A binder to this site on the 2-phospho-L-lactate guanylyltransferase of Nitrososphaera sp. faces a mixed chemical problem: an exposed strand offers backbone hydrogen bonds, while the flanking helices intersperse nonpolar surface with charged side chains.

Target sequence: MIFAIVPVKRFENSKSRLAPLLSLQQRRTLSELMLDDTLATLAASGCFAQVLVVTGDLHAKEIASRRGAKVLFQESDAGVNSAVALADAHSARAGAQATVVVPQDLPLMNAADIAGVCALAKDGPCVALCPSTRFDGTNILLRRPPAAIATHYDNNSYENHIRAAKEAGLAVQVINSKNLMFDLDTPDDAKELASMPDARIAAKQTASFVKSALSGASR

Starting minibinder, 86 residues: MDEEEFRRLLREGRPFLRFDKESFDEEDVLEFVKHFMRRQGLEFDLEEAEIYEFEVDGVEYTLILFEGEFFILEFITMEQLAARGR

Folding the sequences together gives this model.
């Protein structure tokens, strides 16, 4: 059994780097659509026994419930590491053999991509990760068993997760896929996404929203 | 190094660097390898490395020997990887 862990900030605090392009309300809407698209992709992969959304945001809770995800409510937003630790405790109690931390902002991720990641949980204790484009962050983190390492979603998390896995004596696997490495964070990311053909982008609502918003902004 | 010795290394569970064959070209892979090795204190130099290529069960591998260390690159599609997990 593999569980997905989707930490979700309060939407009002989300995607602040897009403020030059998007109003607060537009950033809230974008965050809602990204979560909904992400959960649809995770469900389509067929590889998760549970999808755990960890959030203190009531709109995120509603979206997660509609998509059949389990909500772990966290009233205080204490960051990604705290959210993942809460989900780890749940996952261990529920008998998960592995967990995959998946952010809500990978609009190119499709069902085959995440099913490929899940396949790495087959062969025993390990850490597998997919970097961010600049190799300083972690876009996907698989751990077998749950909490096999503590998470380091801080500066330079890519290196810190690898170091933690080596110190724990775990096999380390790095998965490089441009679909998984692209996260929607900055104005340049939004412009890049808007320039892609729709067939490339699994997150259909996210793509439509970004393309529409940038078309208005370039006016 | 021959194919039998390489198959033994794979069975020993040595670390892989996995690349989605459909999304990475050779230039992308070289950039990643340089970055990965720099994080481990090595300045990768292709001209000083020994490079071996293998195909095992339809999957392409590259073995890099550099500065007394070895690194295995696996070139697989995400669909092929998912099929192994089923």
């Amino acid at each position: 059994m593999i569980f997905a862990i989707v930490p979700v900030k309060r939407f009002e605090n989300s995607k602040s780097r897009l403020a030059p392009l998007l109003s607060l309300q537009q950033r809230r809407t974008l965050s809602e659509l990204m979560l909904d698209d992400t959960l649809a992709t995770l469900a389509a992969s067929g590889c998760f026994a549970q999808v755990l959304v960890v959030t203190g945001d009531l709109h995120a809770k509603e979206i997660a419930s509609r998509r059949g995800a389990k909500v772990l409510f966290q009233e205080s937003d204490a960051g990604v590491n705290s959210a993942v630790a809460l989900a780890d405790a749940h996952s261990a109690r529920a008998g998960a053999q592995a967990t995959v931390v998946v952010p809500q902002d990978l609009p190119l991720m499709n069902a085959a991509d995440i099913a490929g990641v899940c396949a790495l949980a087959k062969d025993g204790p390990c850490v597998a990760l997919c970097p961010s484009t600049r190799f300083d962050g972690t876009n996907i983190l698989l751990r077998r068993p749950p909490a096999a390492i503590a998470t380091h979603y801080d500066n330079n998390s890519y290196e810190n997760h690898i170091r933690a896995a080596k110190e724990a004596g775990l096999a380390v696997q790095v998965i490089n896929s441009k679909n998984l490495m692209f996260d929607l964070d900055t104005p340049d990311d939004a412009k890049e996404l808007a320039s892609m053909p729709d067939a490339r982008i699994a997150a259909k609502q996210t793509a439509s929203f970004v393309k529409s918003a940038l078309s208005g902004a370039s006016r | 190094m021959d194919e039998e010795e390489f198959r033994r290394l794979l069975r020993e569970g040595r670390p892989f660097l996995r690349f989605d064959k459909e999304s990475f070209d050779e230039e992308d892979v070289l950039e990643f390898v340089k970055h990965f090795m720099r994080r481990q204190g090595l300045e990768f130099d292709l001209e000083e490395a020994e490079i071996y290529e293998f195909e095992v069960d339809g999957v392409e591998y590259t073995l890099i020997l550099f500065e007394g260390e070895f690194f295995i690159l696996e070139f697989i599609t995400m669909e092929q990887l998912a099929a192994r997990g089923r």

Initially, the binder's first strand pairs with target V174 and N176, its second helix lies against target F135 and E159, and its third helix covers target A115, G116 and L120. All structures and binding effects here are computed and await experimental confirmation. Each trial modifies the incumbent, the best design so far, and is judged against it.

Predicted binding improves greatly after R39A. In the second helix, binder R39 forms a salt bridge with target E159 and a hydrogen bond to the F135 backbone. Alanine gives these up but rests against target E159 and I162, while binder F16 gains backbone hydrogen bonds to target V172 and V174. The small side chain may let the binder seat more closely. R39A is carried forward.

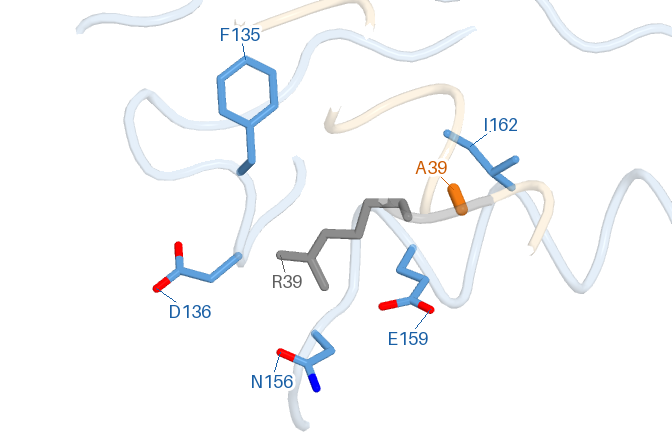
R39A, with the old side chain in gray, the new in orange, and target residues including F135, E159 and I162 in blue. Throughout, dashed lines are the polar contacts of just the one model drawn; the description keeps to bonds found in a majority of the models.

If the binder undergoes L17S, its complex is expected to form about as readily. On the first strand, leucine lies against target V174, whereas serine only grazes V174 and N176. That nonpolar contact appears dispensable, and the incumbent stands.

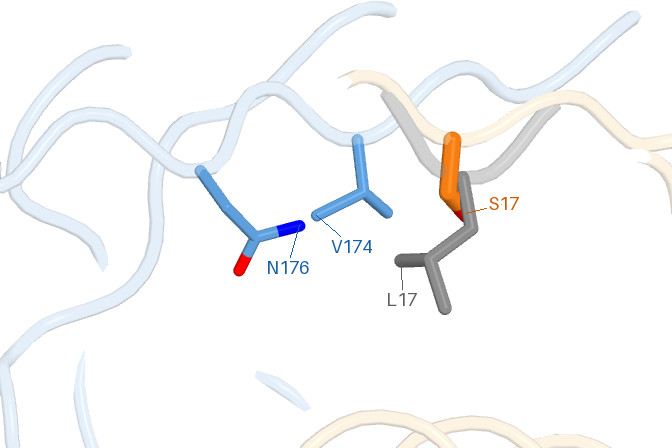
L17S beside target V174 and N176.

F36I is predicted to make the binder far less potent. From the second helix, phenylalanine spans target I162 and V174, but isoleucine reaches only I162. The ring probably fills the space between the target's helix and strand as a shorter, branched chain cannot. F36 stays.

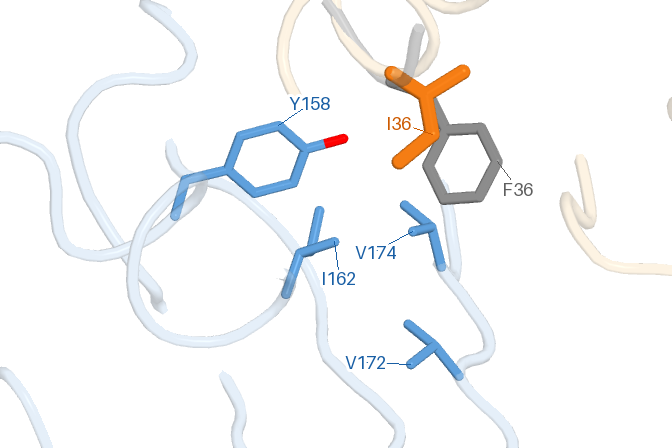
F36I among target Y158, I162, V172 and V174.

The modelled effect of L17W+A82V is a large loss of target engagement. The new side chains still meet target V174 and A115, respectively, but binder F16 loses its backbone bonds to target V172 and V174. Added bulk may disturb the strand pairing, although neither substitution can be blamed alone. Both are discarded.

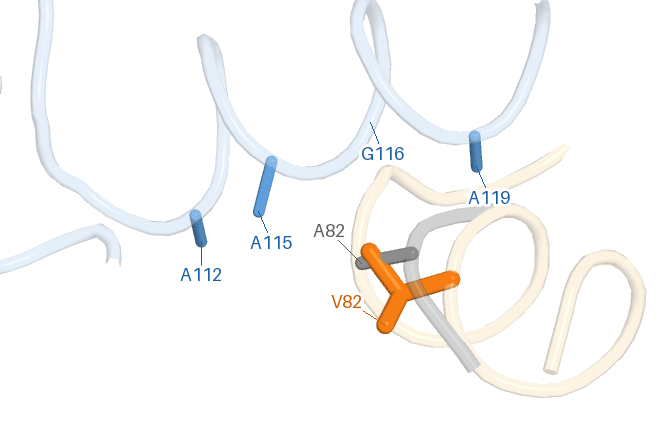
A82V near target A112, A115, G116 and A119.

Computed binding is much stronger after R18I. This first-strand position trades arginine's hydrogen bond to target Q173 for packing against Q173 and I175, keeping its L120 contact and backbone pairing. Nearby, binder R14 and P15 gain hydrogen bonds to target D123 and Q173, respectively. Isoleucine favors strand conformations and plausibly suits this largely nonpolar patch. R18I joins R39A in the incumbent.

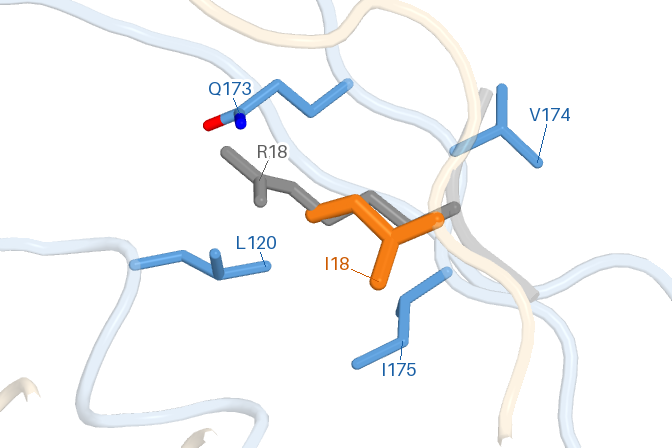
R18I with target L120, Q173, V174 and I175.

With L81W, the complex is predicted to form less readily. Leucine in the third helix covers target G116 and L120; tryptophan keeps G116 but exchanges L120 for V117 and I175. Binder I18 loses its own contact with target I175, suggesting that the indole crowds its neighbor. The incumbent keeps leucine.

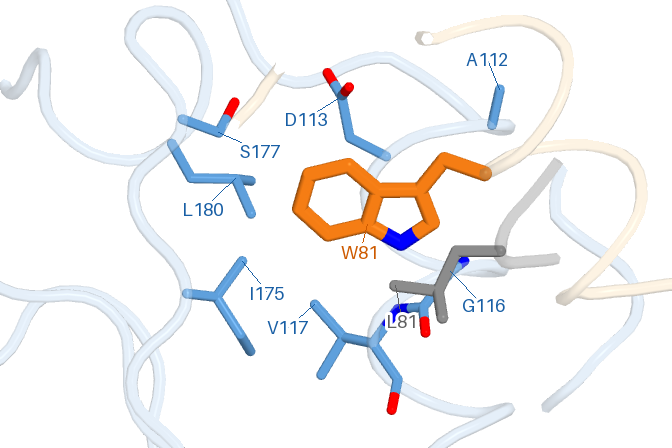
L81W with nearby target residues, including G116, V117 and I175.

L17F is expected to weaken binding. The ring makes little of leucine's contact with target V174, and adjacent binder I18 loses its packing against target I175 and a hydrogen bond to N176. An aromatic group may unsettle the strand by more than new polar contacts around target K178 can repay. It is not retained.

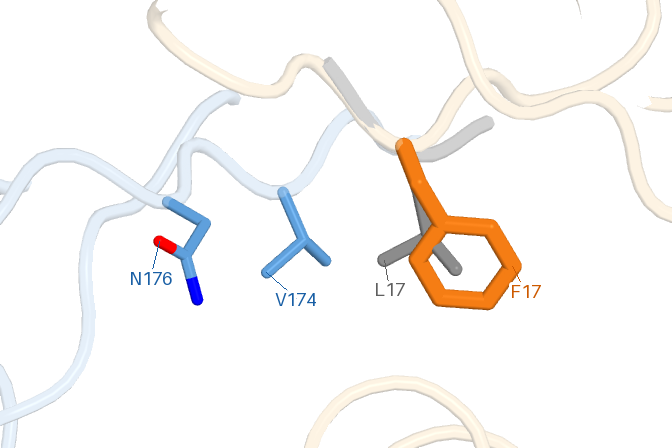
L17F beside target V174 and N176.

Modelled engagement with R14I is comparable to the incumbent's. The loop arginine bonds to the backbone of target D123 and touches A171 and Q173, whereas isoleucine merely brushes V172. A restored backbone bond between binder F16 and target V172 may compensate. The incumbent is unchanged.

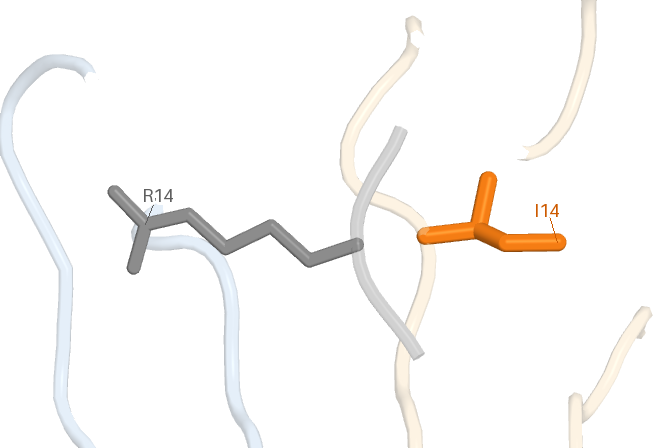
R14I, with the old binder superimposed on the new pose and no target residue close enough to draw.

Predicted binding falls sharply after L81Q+A82W. In the third helix, glutamine retains target G116 but loses L120, while tryptophan adds target C47 to the existing A115 contact. Either a polar amide on nonpolar surface or excess bulk beside it could be responsible. Neither substitution is kept.

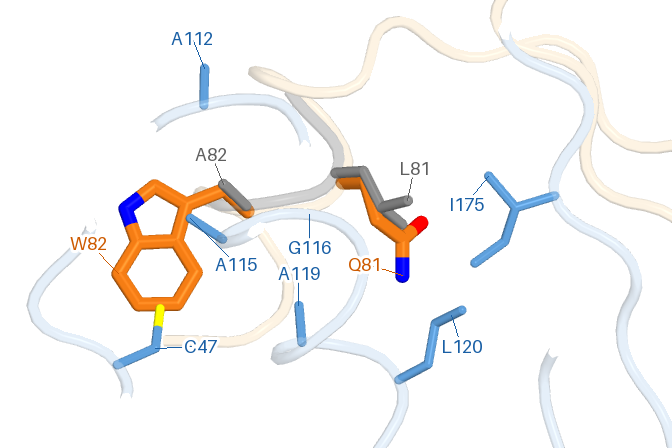
L81Q+A82W with target residues including C47, A115, G116 and L120.

If the binder acquires M78R, the complex is expected to form far less readily. Methionine in the third helix lies across target D113, G116 and I175, and arginine replaces that packing with a salt bridge to D113. The ion pair apparently cannot offset the lost fit and the cost of desolvating a charge. M78 remains.

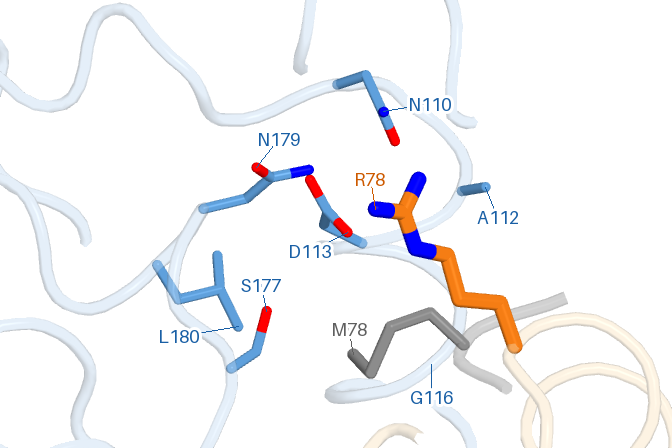
M78R with target residues including D113, G116 and S177.

P15H+S23Y leaves the binder about equally potent in the prediction. Both positions lie in loops. Histidine loses proline's backbone hydrogen bond to target Q173, while tyrosine shifts packing from target S177 and K178 to N179 and R200, still bonding to the K178 backbone. Gains and losses may cancel, and the pair is set aside.

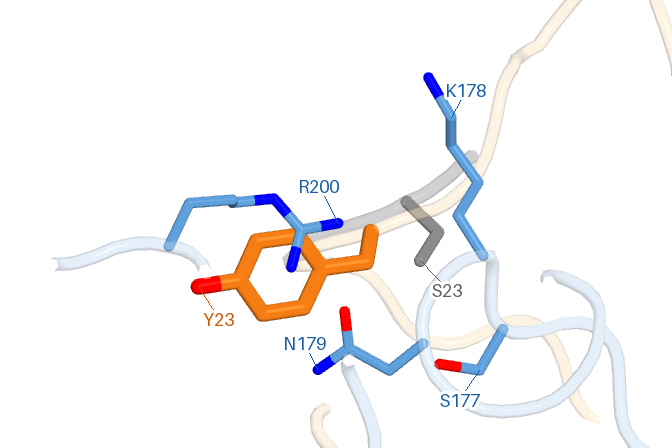
S23Y near target S177, K178, N179 and R200.

The computed effect of F16N+F19I is improved engagement. Loop residue 16 keeps its backbone bond to target V174, while strand residue 19 largely withdraws from target N176. These local contacts do not explain the gain, though binder H35 and F36 newly contact target Y158, which may contribute. Both substitutions enter the incumbent, their separate effects unresolved.

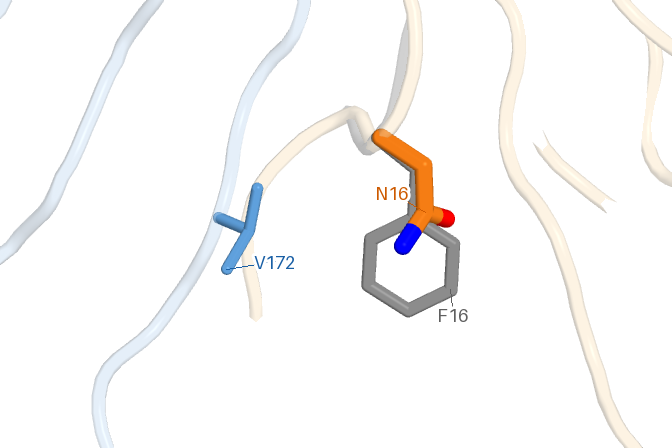
F16N beside target V172.

Predicted binding is essentially unchanged after R14N+R38N. Binder N14 retains only target Q173 from arginine's broader loop contacts, and N38, in the second helix, loses the salt bridge to target E159. These interactions may yield little net benefit in competition with water. The incumbent keeps both arginines.

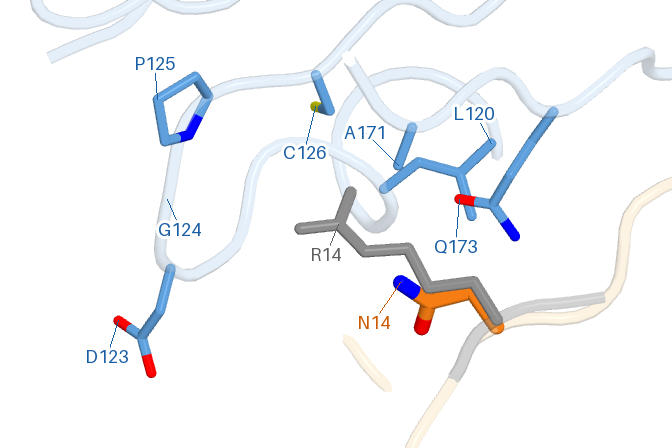
R14N with target residues including D123, C126, A171 and Q173.

With F24T, the modelled complex forms about as readily. The loop phenylalanine rests along target N176, S177 and K178, whereas threonine hydrogen-bonds to the N176 backbone. Polar contacts seem able to replace the packing here, but the substitution is not adopted.

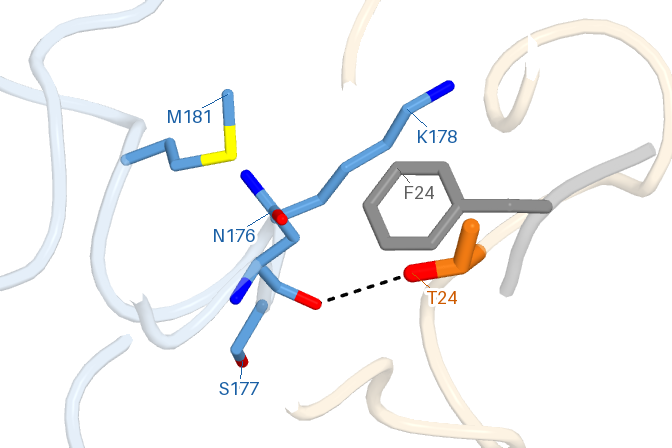
F24T near target N176, S177, K178 and M181.

L17I is expected to leave potency much as it is. Isoleucine only skims target V174 and N176, where leucine sits against V174. As with serine, loosening this strand contact appears to cost little, and L17 is retained.

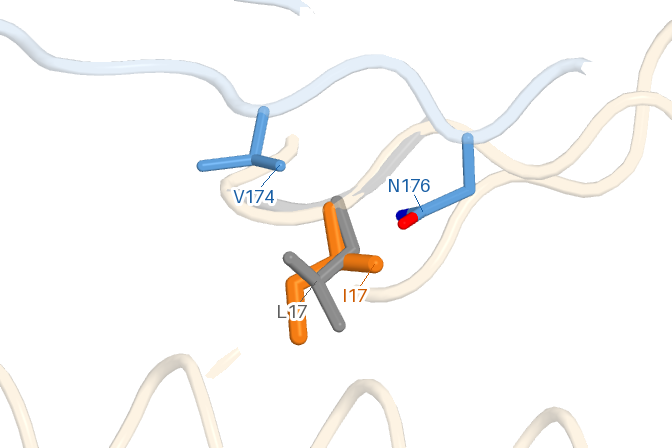
L17I beside target V174 and N176.

The best design of the series is therefore F16N+R18I+F19I+R39A, which has a confidently modelled interface and is predicted to bind far better than the start.

Its sequence: MDEEEFRRLLREGRPNLIIDKESFDEEDVLEFVKHFMRAQGLEFDLEEAEIYEFEVDGVEYTLILFEGEFFILEFITMEQLAARGR

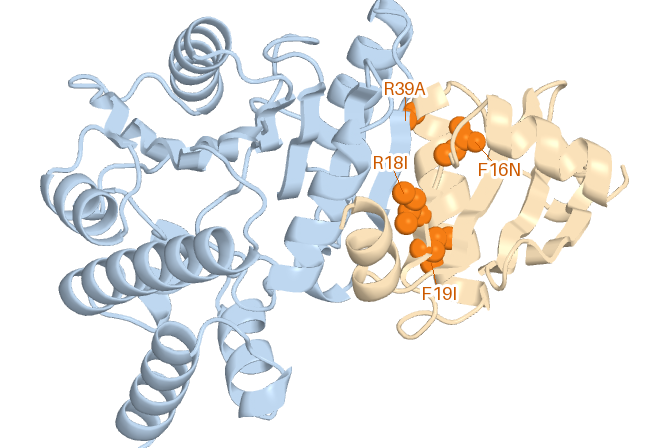
The whole final complex, with the target in pale blue, the binder in pale orange, and side chains that differ from the start as orange spheres.

For this target, the predictions favor a binder whose backbone, at positions 16, 18 and 20, pairs with target V174 and N176, flanked by well-fitted nonpolar side chains. On one flank, they prefer isoleucine to arginine at binder position 18, methionine to arginine at 78, and leucine to tryptophan at 81, together covering target G116, L120 and I175. On the other, they favor phenylalanine at binder position 36, spanning target I162 and V174, and a small alanine at binder position 39. Binder N16 and I19 are supported only as a pair.

Binder positions 14, 15, 23, 24 and 38 tolerate the substitutions tried, and position 17 accepts serine or an aliphatic chain. The predictions disfavor aromatic bulk at 17 and, less certainly because they appear only in combinations, larger residues at 82 and a polar residue at 81. They weigh heavily against arginine at 18, 39 or 78, even where it supplies a hydrogen bond or salt bridge.